# Minibinder design against a Solanoideae S-adenosylmethionine-dependent methyltransferase

Target methyltransferase: MQKEMIDGAKEMVIDAIIQKLDIKTILSSSNTFHITELGCSVGPNTFSAMQYIVEALKDKYLLYQDQDINFTNNIPEFQIFFNNHVTNNFNILFRSLPFDRSYYAYGVPGSFYGRLFPSRSIHFVHSSSGINWLSKIPKELVDEKSPAWNKGLIHYVGASNVEVVNAYFAQFEKDMEIFFNVRAEEIVQGGMMVLITAFSGYIRLLKFFGSSLMDLANEGKLDESLVDSFNLHCIIPLLKT

Starting binder: MDIMIFIFRNEKGDIEIVIVSPGKNFDEDFDKDFDKDLDKILDKFSDIDPPVKRYLKIILKQAFKFVKKMKKRQ

Folding the sequences together gives this model.
Amino acid sequence: MQKEMIDGAKEMVIDAIIQKLDIKTILSSSNTFHITELGCSVGPNTFSAMQYIVEALKDKYLLYQDQDINFTNNIPEFQIFFNNHVTNNFNILFRSLPFDRSYYAYGVPGSFYGRLFPSRSIHFVHSSSGINWLSKIPKELVDEKSPAWNKGLIHYVGASNVEVVNAYFAQFEKDMEIFFNVRAEEIVQGGMMVLITAFSGYIRLLKFFGSSLMDLANEGKLDESLVDSFNLHCIIPLLKT
Amino acid sequence: MDIMIFIFRNEKGDIEIVIVSPGKNFDEDFDKDFDKDLDKILDKFSDIDPPVKRYLKIILKQAFKFVKKMKKRQ
């Protein structure tokens, strides 16, 4: 696998850590540095991201030590809290952890649309594509009486009905309000939050999956009402190209 | 607290959006006319589809509220 092609945001995240993180405020009260990966996947990209974040943090500490003779803190120990839904298999996550990792790894089951951590306990939040997942499907999408009924489709991608799009975005707006409010309680003063999102690859997959379900329904191999009730828990902006 | 927003096309042609909130204000006057100021910023990316603009406005509005809340704790 070619690492230099894995994360288009990597250089921006590293630069933000080096240029913007207020390590003096963070270190005044702690020998440990607390990182959470919200809505984590178990792929090598997740663990690559955790590694380059930890390396950038170590570099930041060393740089600050060189520039401030009154700064006597040792490089902290790093704790990473990998968050996922309670229904996901944490065994797969922990079996996939890099052997040569330079951090302590913890599992945190639960929805990031609620509190996951004690107040002012987290120094760095990272989430890659996790916030695109809605807390729930808007009920009007599966209600035959609603103008937002999303008959025969599994997402607003491919839908011409503006009421469907509005229902998805109304739920997303509600979810983002909660997400940011609960993170604000959990993140320390001087802490950092990095949210990364990228969308174009999922649009083609969602269109293909939706049309495949309808092909089965049209062939009588699947009940069309099941397709009509199936909607993905994600928001994907349409790309021009 | 600053909010840094990076909107770019990666090597695959995908739009990536990176939001970094390092605890400094994005703009002191941003709060007074949020939707207008945000539209000015997003209009620099003239080929962004309306659903992407709507997505960004939702996230950025909440990110700004988050920064104000973190500032209030000081």

None of these binders was made or assayed; all structures and binding effects are computed predictions.

## Round 1

Mutating binder phenylalanine 6 to methionine and isoleucine 59 to lysine weakened predicted binding, so the starting design remained the incumbent. Position 6 lost its contact with target Met12. Lys59 hydrogen-bonded to target Thr197, but lay against target Ile131, Phe172 and Met176. Placing a charge among these nonpolar side chains was probably costly, although neither mutation was tested alone.

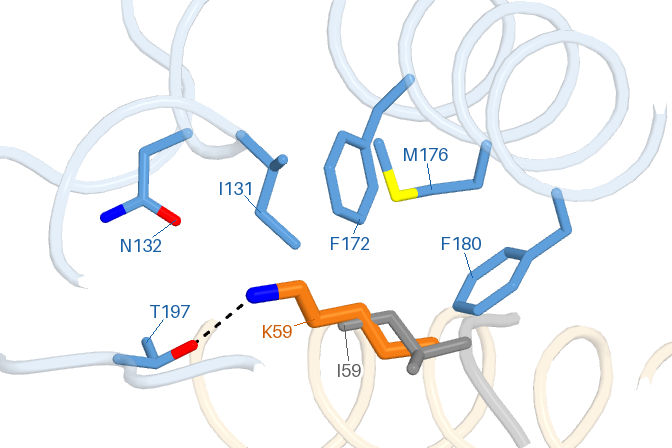
Isoleucine 59 to lysine near target Ile131, Phe172 and Met176, with the old side chain gray, the new one orange and target residues blue. The close-ups each come from a single predicted structure, whose polar contacts are dashed; some don't hold up in repeat predictions, and the text doesn't count them.

## Round 2

Changing binder glutamate 16 to aspartate and proline 22 to tyrosine left predicted binding about the same. Position 16, on the second strand, only grazed the target either way. Tyr22 kept the loop's contact with target Lys20 and added Met192, while binder Asp49 loosened its hold on target Leu238 and Leu239. The pair was not kept.

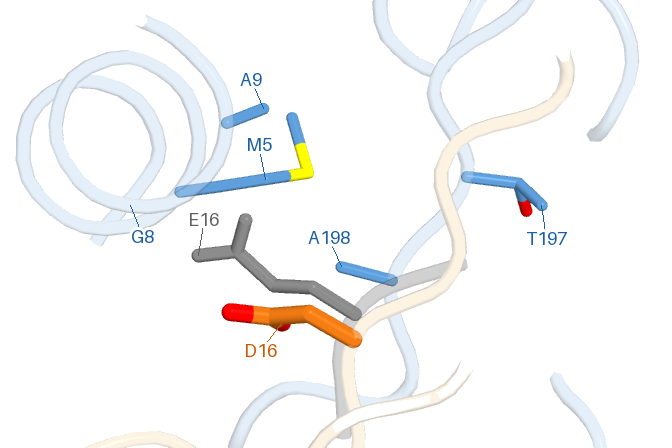
Glutamate 16 to aspartate, with target Met5, Thr197 and Ala198.

## Round 3

Binder aspartate 2 to leucine, serine 46 to lysine and tyrosine 55 to histidine made no appreciable difference to predicted binding and were set aside. Neither Leu2 nor Lys46 engaged the target steadily. On the second helix, His55 gave up tyrosine's hydrogen bonds to target Asn132 and Thr197 but still met Phe172, Phe199 and Ile235, suggesting that those bonds were dispensable.

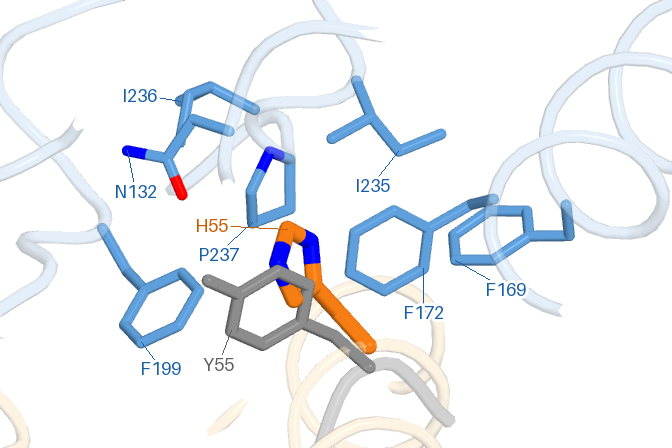
Tyrosine 55 to histidine, with target Asn132, Phe172, Phe199 and Ile235.

## Round 4

With binder glutamate 16 changed to glutamine and arginine 73 to lysine, predicted binding held level and the incumbent stayed. Position 16 remained peripheral. Near the end of the second helix, Arg73 had hydrogen-bonded to the backbone of target Ala184 and Ile187. Lys73 instead formed a salt bridge with target Glu185, close to the like charge of target Arg120, in what may have been an even trade.

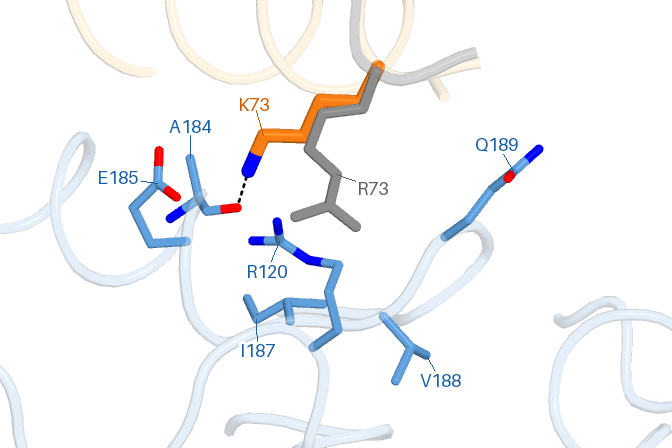
Arginine 73 to lysine, with target Arg120, Ala184 and Glu185.

## Round 5

Together, binder phenylalanine 8 to serine, isoleucine 48 to leucine and tyrosine 55 to isoleucine were predicted to stabilize the complex, and this variant became the incumbent. Ile55 lacked tyrosine's hydrogen bonds but sat in a chemically compatible, nonpolar patch of target Phe169, Phe172, Phe199, Ile235 and Ile236. Ser8 gave up the first strand's phenylalanine contacts with target Gly8, Ala9 and Met12, and loop position 48 had no lasting contact before or after.

The binder also shifted, bringing its Asp49, Pro51 and Ile59 against target Ile203, Tyr156 and Ile131, respectively. The gain may have come from this reseating and could not be assigned to one mutation.

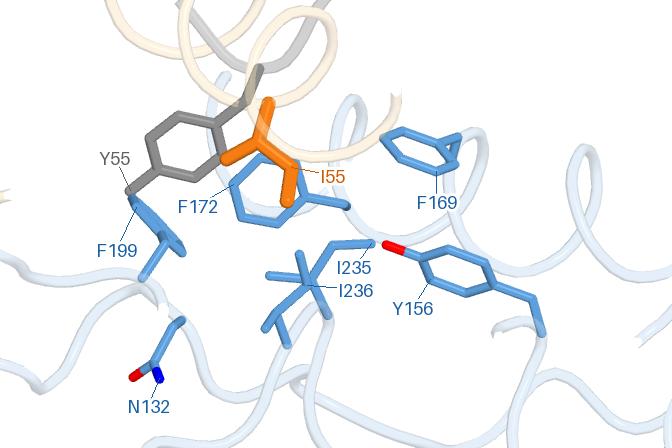
Tyrosine 55 to isoleucine, with target Phe169, Phe172, Phe199, Ile235 and Ile236.

## Round 6

Binder lysine 12 to tyrosine, isoleucine 55 to glutamate and phenylalanine 66 to leucine were predicted to destabilize the complex and were dropped. Tyr12 found no steady partner, and Glu55 lost target Phe169 and Phe199. On the second helix, Phe66 had spanned target Phe180, Arg183, Ala184, Ile187 and Met193, whereas leucine reached only Phe180 and Ala184. The binder moved, and its Lys69 and Met70 left target Ala184. Poorer packing around position 66 was a plausible cause, though not an isolated one.

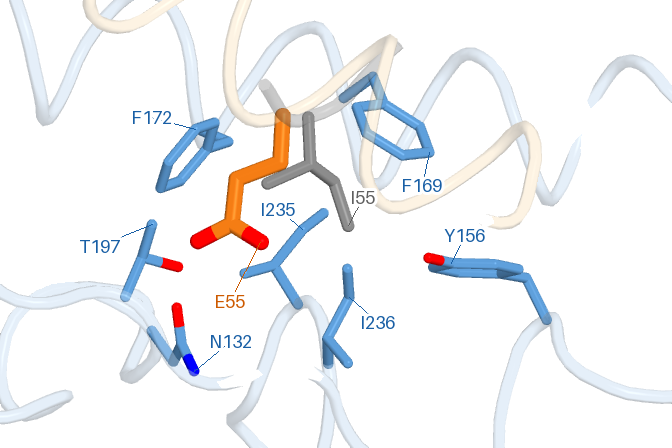
Isoleucine 55 to glutamate, with target Phe172, Ile235 and Ile236.

## Round 7

After binder isoleucine 15 was changed to tyrosine and aspartate 47 to glutamate, predicted binding was essentially unchanged, and neither was kept. Position 15, on the second strand, exchanged a backbone pairing with target Phe199 for a hydrogen bond to the backbone of target Gly190, perhaps of similar worth. Loop position 47 stayed out of the interface.

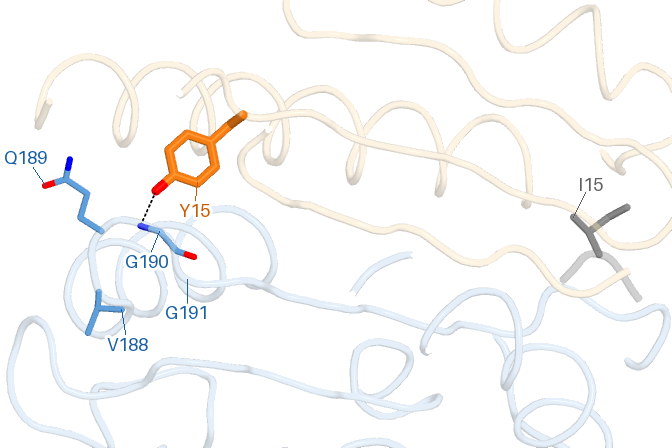
Isoleucine 15 to tyrosine near target Gln189 and Gly190, with the old binder laid onto the new pose.

## Round 8

Binder isoleucine 19 to valine, isoleucine 55 to glutamate and glutamine 62 to tyrosine gave predicted binding similar to the incumbent's and were not adopted. Val19 lost a backbone hydrogen bond to target Leu195, and Glu55 lost target Phe169. Meanwhile, target Glu173 gained a hydrogen bond from binder Tyr62 and a salt bridge from binder Lys61, possibly compensating. That Glu55 was tolerated here cast more suspicion on Leu66 in round 6.

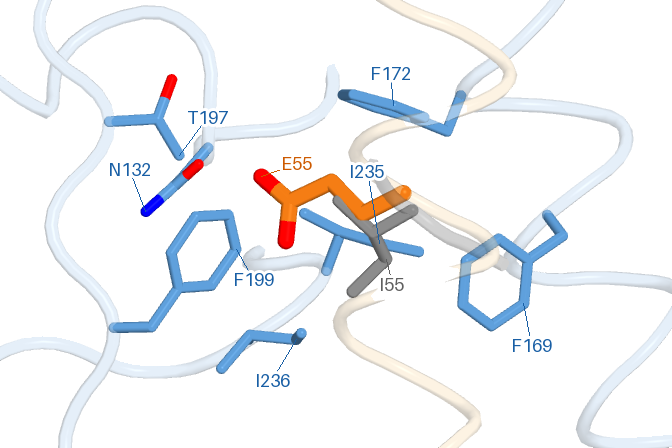
Isoleucine 55 to glutamate, with target Phe169, Phe172 and Phe199.

## Round 9

Mutating binder glutamate 11 to glutamine and isoleucine 15 to leucine was predicted to be neutral, leaving the incumbent in place. Loop position 11 had no steady target partner in either form. Leu15 preserved the hydrogen bond with target Phe199, which ran between backbones and so needed no particular side chain.

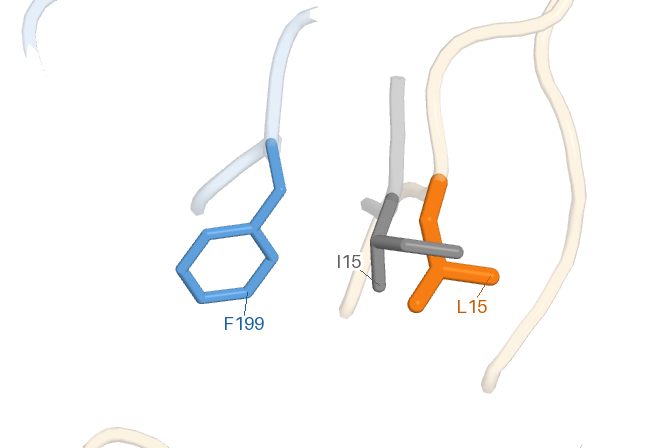
Isoleucine 15 to leucine beside target Phe199.

## Round 10

Binder phenylalanine 6 to methionine and aspartate 49 to serine neither strengthened nor weakened predicted binding, and were not retained. Met6, still hydrophobic, kept target Met12 and added Gly8, while binder Met4 also reached Met12. Ser49 lost the loop's contact with target Ile203. The tolerance of Met6 pointed toward Lys59 as the liability in round 1.

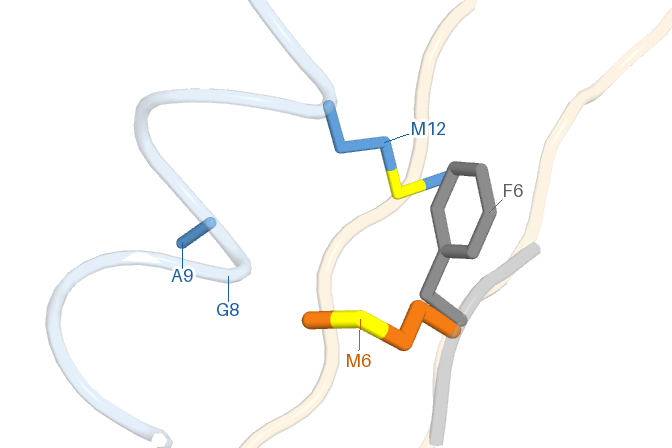
Phenylalanine 6 to methionine, with target Gly8, Ala9 and Met12.

## Round 11

Combining binder isoleucine 55 to serine with glutamine 62 to tyrosine left the predicted stability of the complex much as it was, and the incumbent stood. Little Ser55 retained only Phe199 of the target's nonpolar patch. As in round 8, binder Tyr62 and Lys61 engaged target Glu173. These gains may have offset the lost packing, or position 55 may simply have been forgiving.

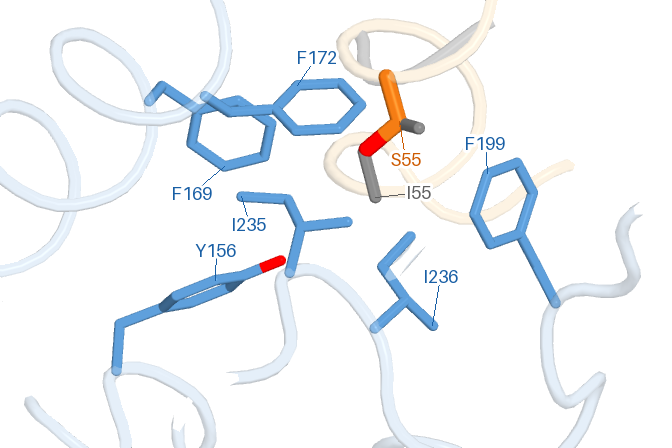
Isoleucine 55 to serine, with target Phe172, Phe199 and Ile236.

## Round 12

With binder phenylalanine 6 mutated to histidine, glutamate 16 to aspartate and phenylalanine 66 to alanine, predicted binding was weaker, and the variant was discarded. His6 still touched target Met12, while Asp16 lost target Ala198. Ala66 kept only target Phe180, and the binder shifted, taking its Lys69 away from target Ala184. As in round 6, the result suggested that this site favored a large side chain at 66, although other mutations again accompanied it.

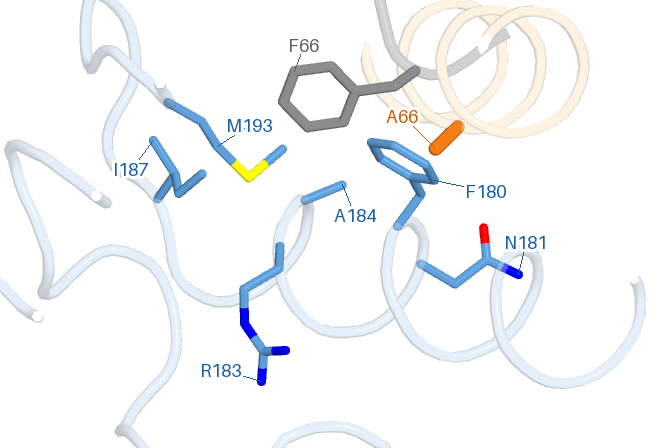
Phenylalanine 66 to alanine, with target Phe180, Arg183, Ala184, Ile187 and Met193.

## Round 13

Binder isoleucine 15 to tyrosine, aspartate 49 to serine and isoleucine 55 to asparagine had no clear effect on predicted binding and were not carried forward. This time Tyr15 kept the backbone pairing with target Phe199. Ser49 lost target Ile203, and Asn55 retained just target Phe172 and Ile236. Binder Ile59 gained target Met176 and Phe180, so packing elsewhere on the helix may have made up the difference.

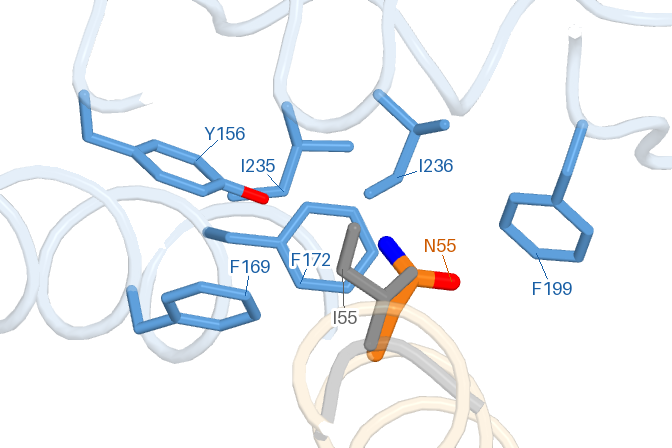
Isoleucine 55 to asparagine, with target Phe172, Phe199 and Ile236.

## Round 14

Changing binder isoleucine 15 to arginine and lysine 24 to arginine left predicted binding comparable, so the incumbent remained. Even a charged residue at 15 preserved the backbone bond to target Phe199, and Arg24, in a loop, made no lasting contact. Binder Ile17 gained target Phe199 as binder Leu56 lost it, and Ile59 again reached target Met176 and Phe180, without net benefit.

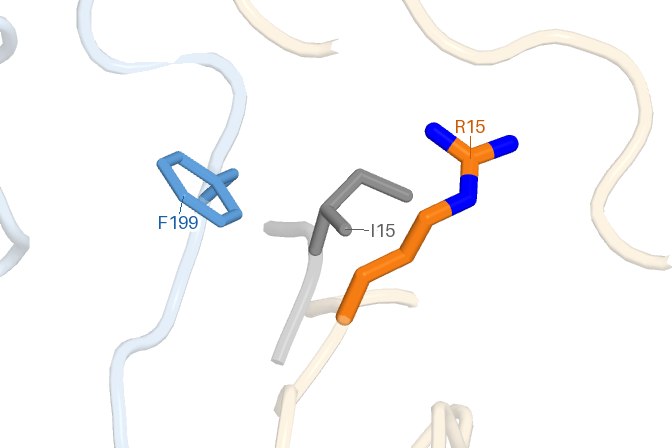
Isoleucine 15 to arginine beside target Phe199.

## Round 15

Binder lysine 12 to glutamate and glutamine 62 to glutamate were predicted to leave the complex about as stable, and were not kept. Glu12 formed a hydrogen bond from its loop to target Thr241, possibly too exposed to be worth much. Glu62, shaped much like glutamine, rested against the same target residues: Met176, Glu177 and Phe180.

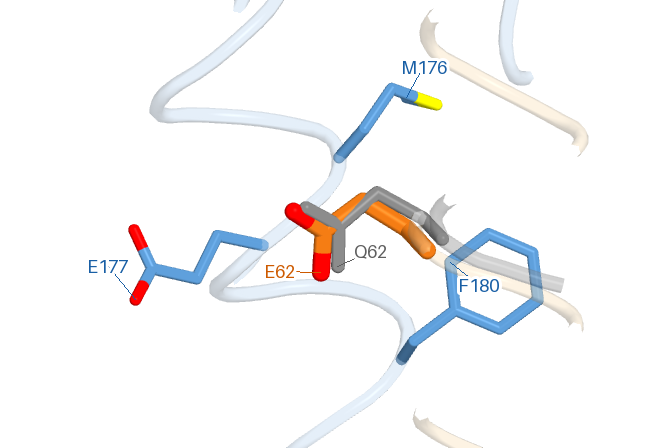
Glutamine 62 to glutamate, with target Met176, Glu177 and Phe180.

## Round 16

Mutating binder aspartate 2 to isoleucine and isoleucine 15 to tyrosine strengthened predicted binding, and both entered the incumbent. Asp2 had made no steady contact, whereas Ile2 lay against target Met5. Tyr15 traded the backbone pairing with target Phe199 for a hydrogen bond to the backbone of target Gly190.

The binder repositioned so that its first strand paired with the target's, joining the backbones of binder Met1 and Ile3 to target Phe199 and Thr197. Isoleucine suits a strand better than aspartate does, which may have encouraged this arrangement. Tyr15 had brought no gain in rounds 7 and 13, suggesting that Ile2 or the combination mattered.

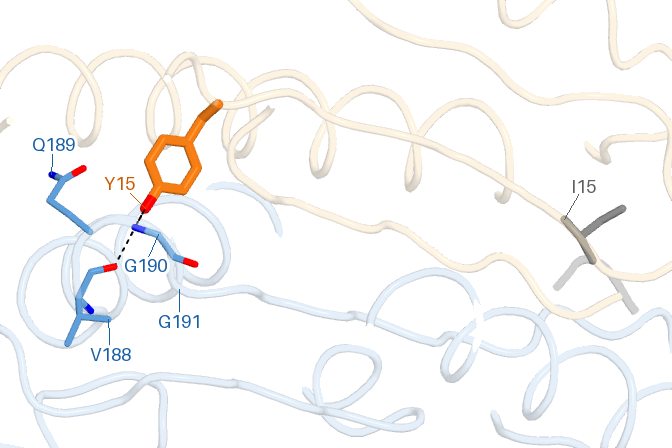
Isoleucine 15 to tyrosine near target Gln189 and Gly190, with the old binder superimposed on the new pose.

## Round 17

Binder arginine 9 to histidine, serine 21 to glutamine and proline 51 to glycine produced no real change in predicted binding and were set aside. On the first strand, His9 replaced a salt bridge to target Asp22 with a hydrogen bond and stayed against target Thr25 and Gly190. Position 21 still only brushed target Met12. Gly51 lost target Tyr156, but binder Val52 and Ile55 gained target Pro237, perhaps balancing the loss.

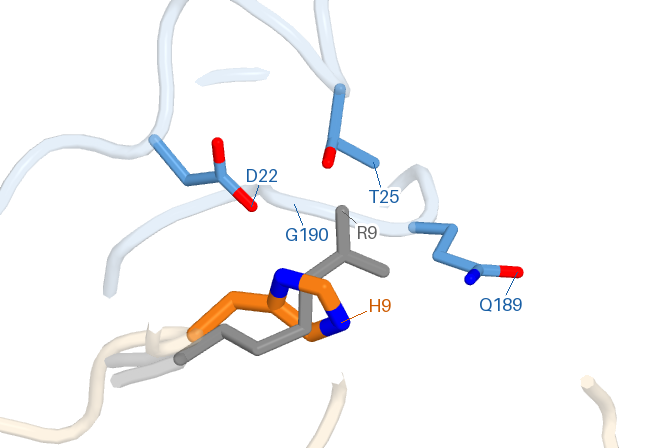
Arginine 9 to histidine, with target Asp22, Thr25 and Gly190.

## Round 18

Binder tyrosine 15 to phenylalanine and aspartate 49 to asparagine were predicted to destabilize the complex, so the incumbent was retained. Lacking the hydroxyl, Phe15 lost the bond to target Gly190, and binder Arg9 also lost its hydrogen bond to target Thr25. Asp49 had only skimmed target Ile203, and Asn49 made no steady contact, so the missing hydroxyl seemed the likelier cause.

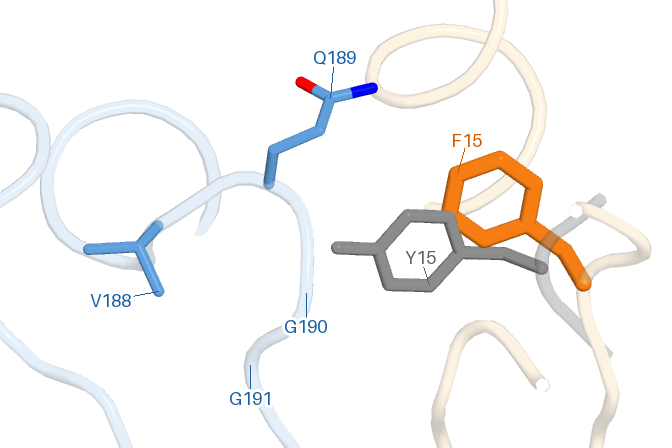
Tyrosine 15 to phenylalanine, with target Gln189 and Gly190.

## Final design

The round 16 design was the best overall, with far stronger predicted binding than the start. It carried aspartate 2 to isoleucine, phenylalanine 8 to serine, isoleucine 15 to tyrosine, isoleucine 48 to leucine and tyrosine 55 to isoleucine.

Final binder: MIIMIFISRNEKGDYEIVIVSPGKNFDEDFDKDFDKDLDKILDKFSDLDPPVKRILKIILKQAFKFVKKMKKRQ

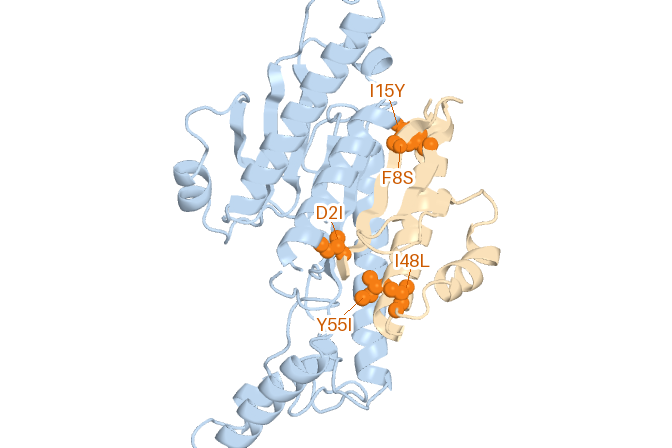
The final complex, with the target pale blue, the binder pale orange and side chains differing from the start as orange spheres.

## What the predictions favored

The predictions favored a binder that offered both a strand and a helix. Binder positions 1, 3, 5 and 7 paired through their backbones with target Phe199, Thr197, Leu195 and Met193, while hydrophobic Ile2, Met4 and Phe6 covered the target helix from Met5 to Ala16. Polar groups secured the edge: binder Tyr15 bonded to target Gly190, and arginine or histidine at 9 to target Asp22.

On the binder's second helix, nonpolar Ile55, Ile58 and Ile59 met the target surface around Phe169, Phe172 and Met176, and the large aromatic Phe66 lay among target Phe180, Ile187 and Met193. Position 55 also tolerated polar residues, and 62 accepted glutamine, glutamate or tyrosine.

The changes to avoid, each inferred from combined mutations, were a charge at binder position 59, a smaller side chain at 66 and, once the first strand had paired with the target, removal of the Tyr15 hydroxyl.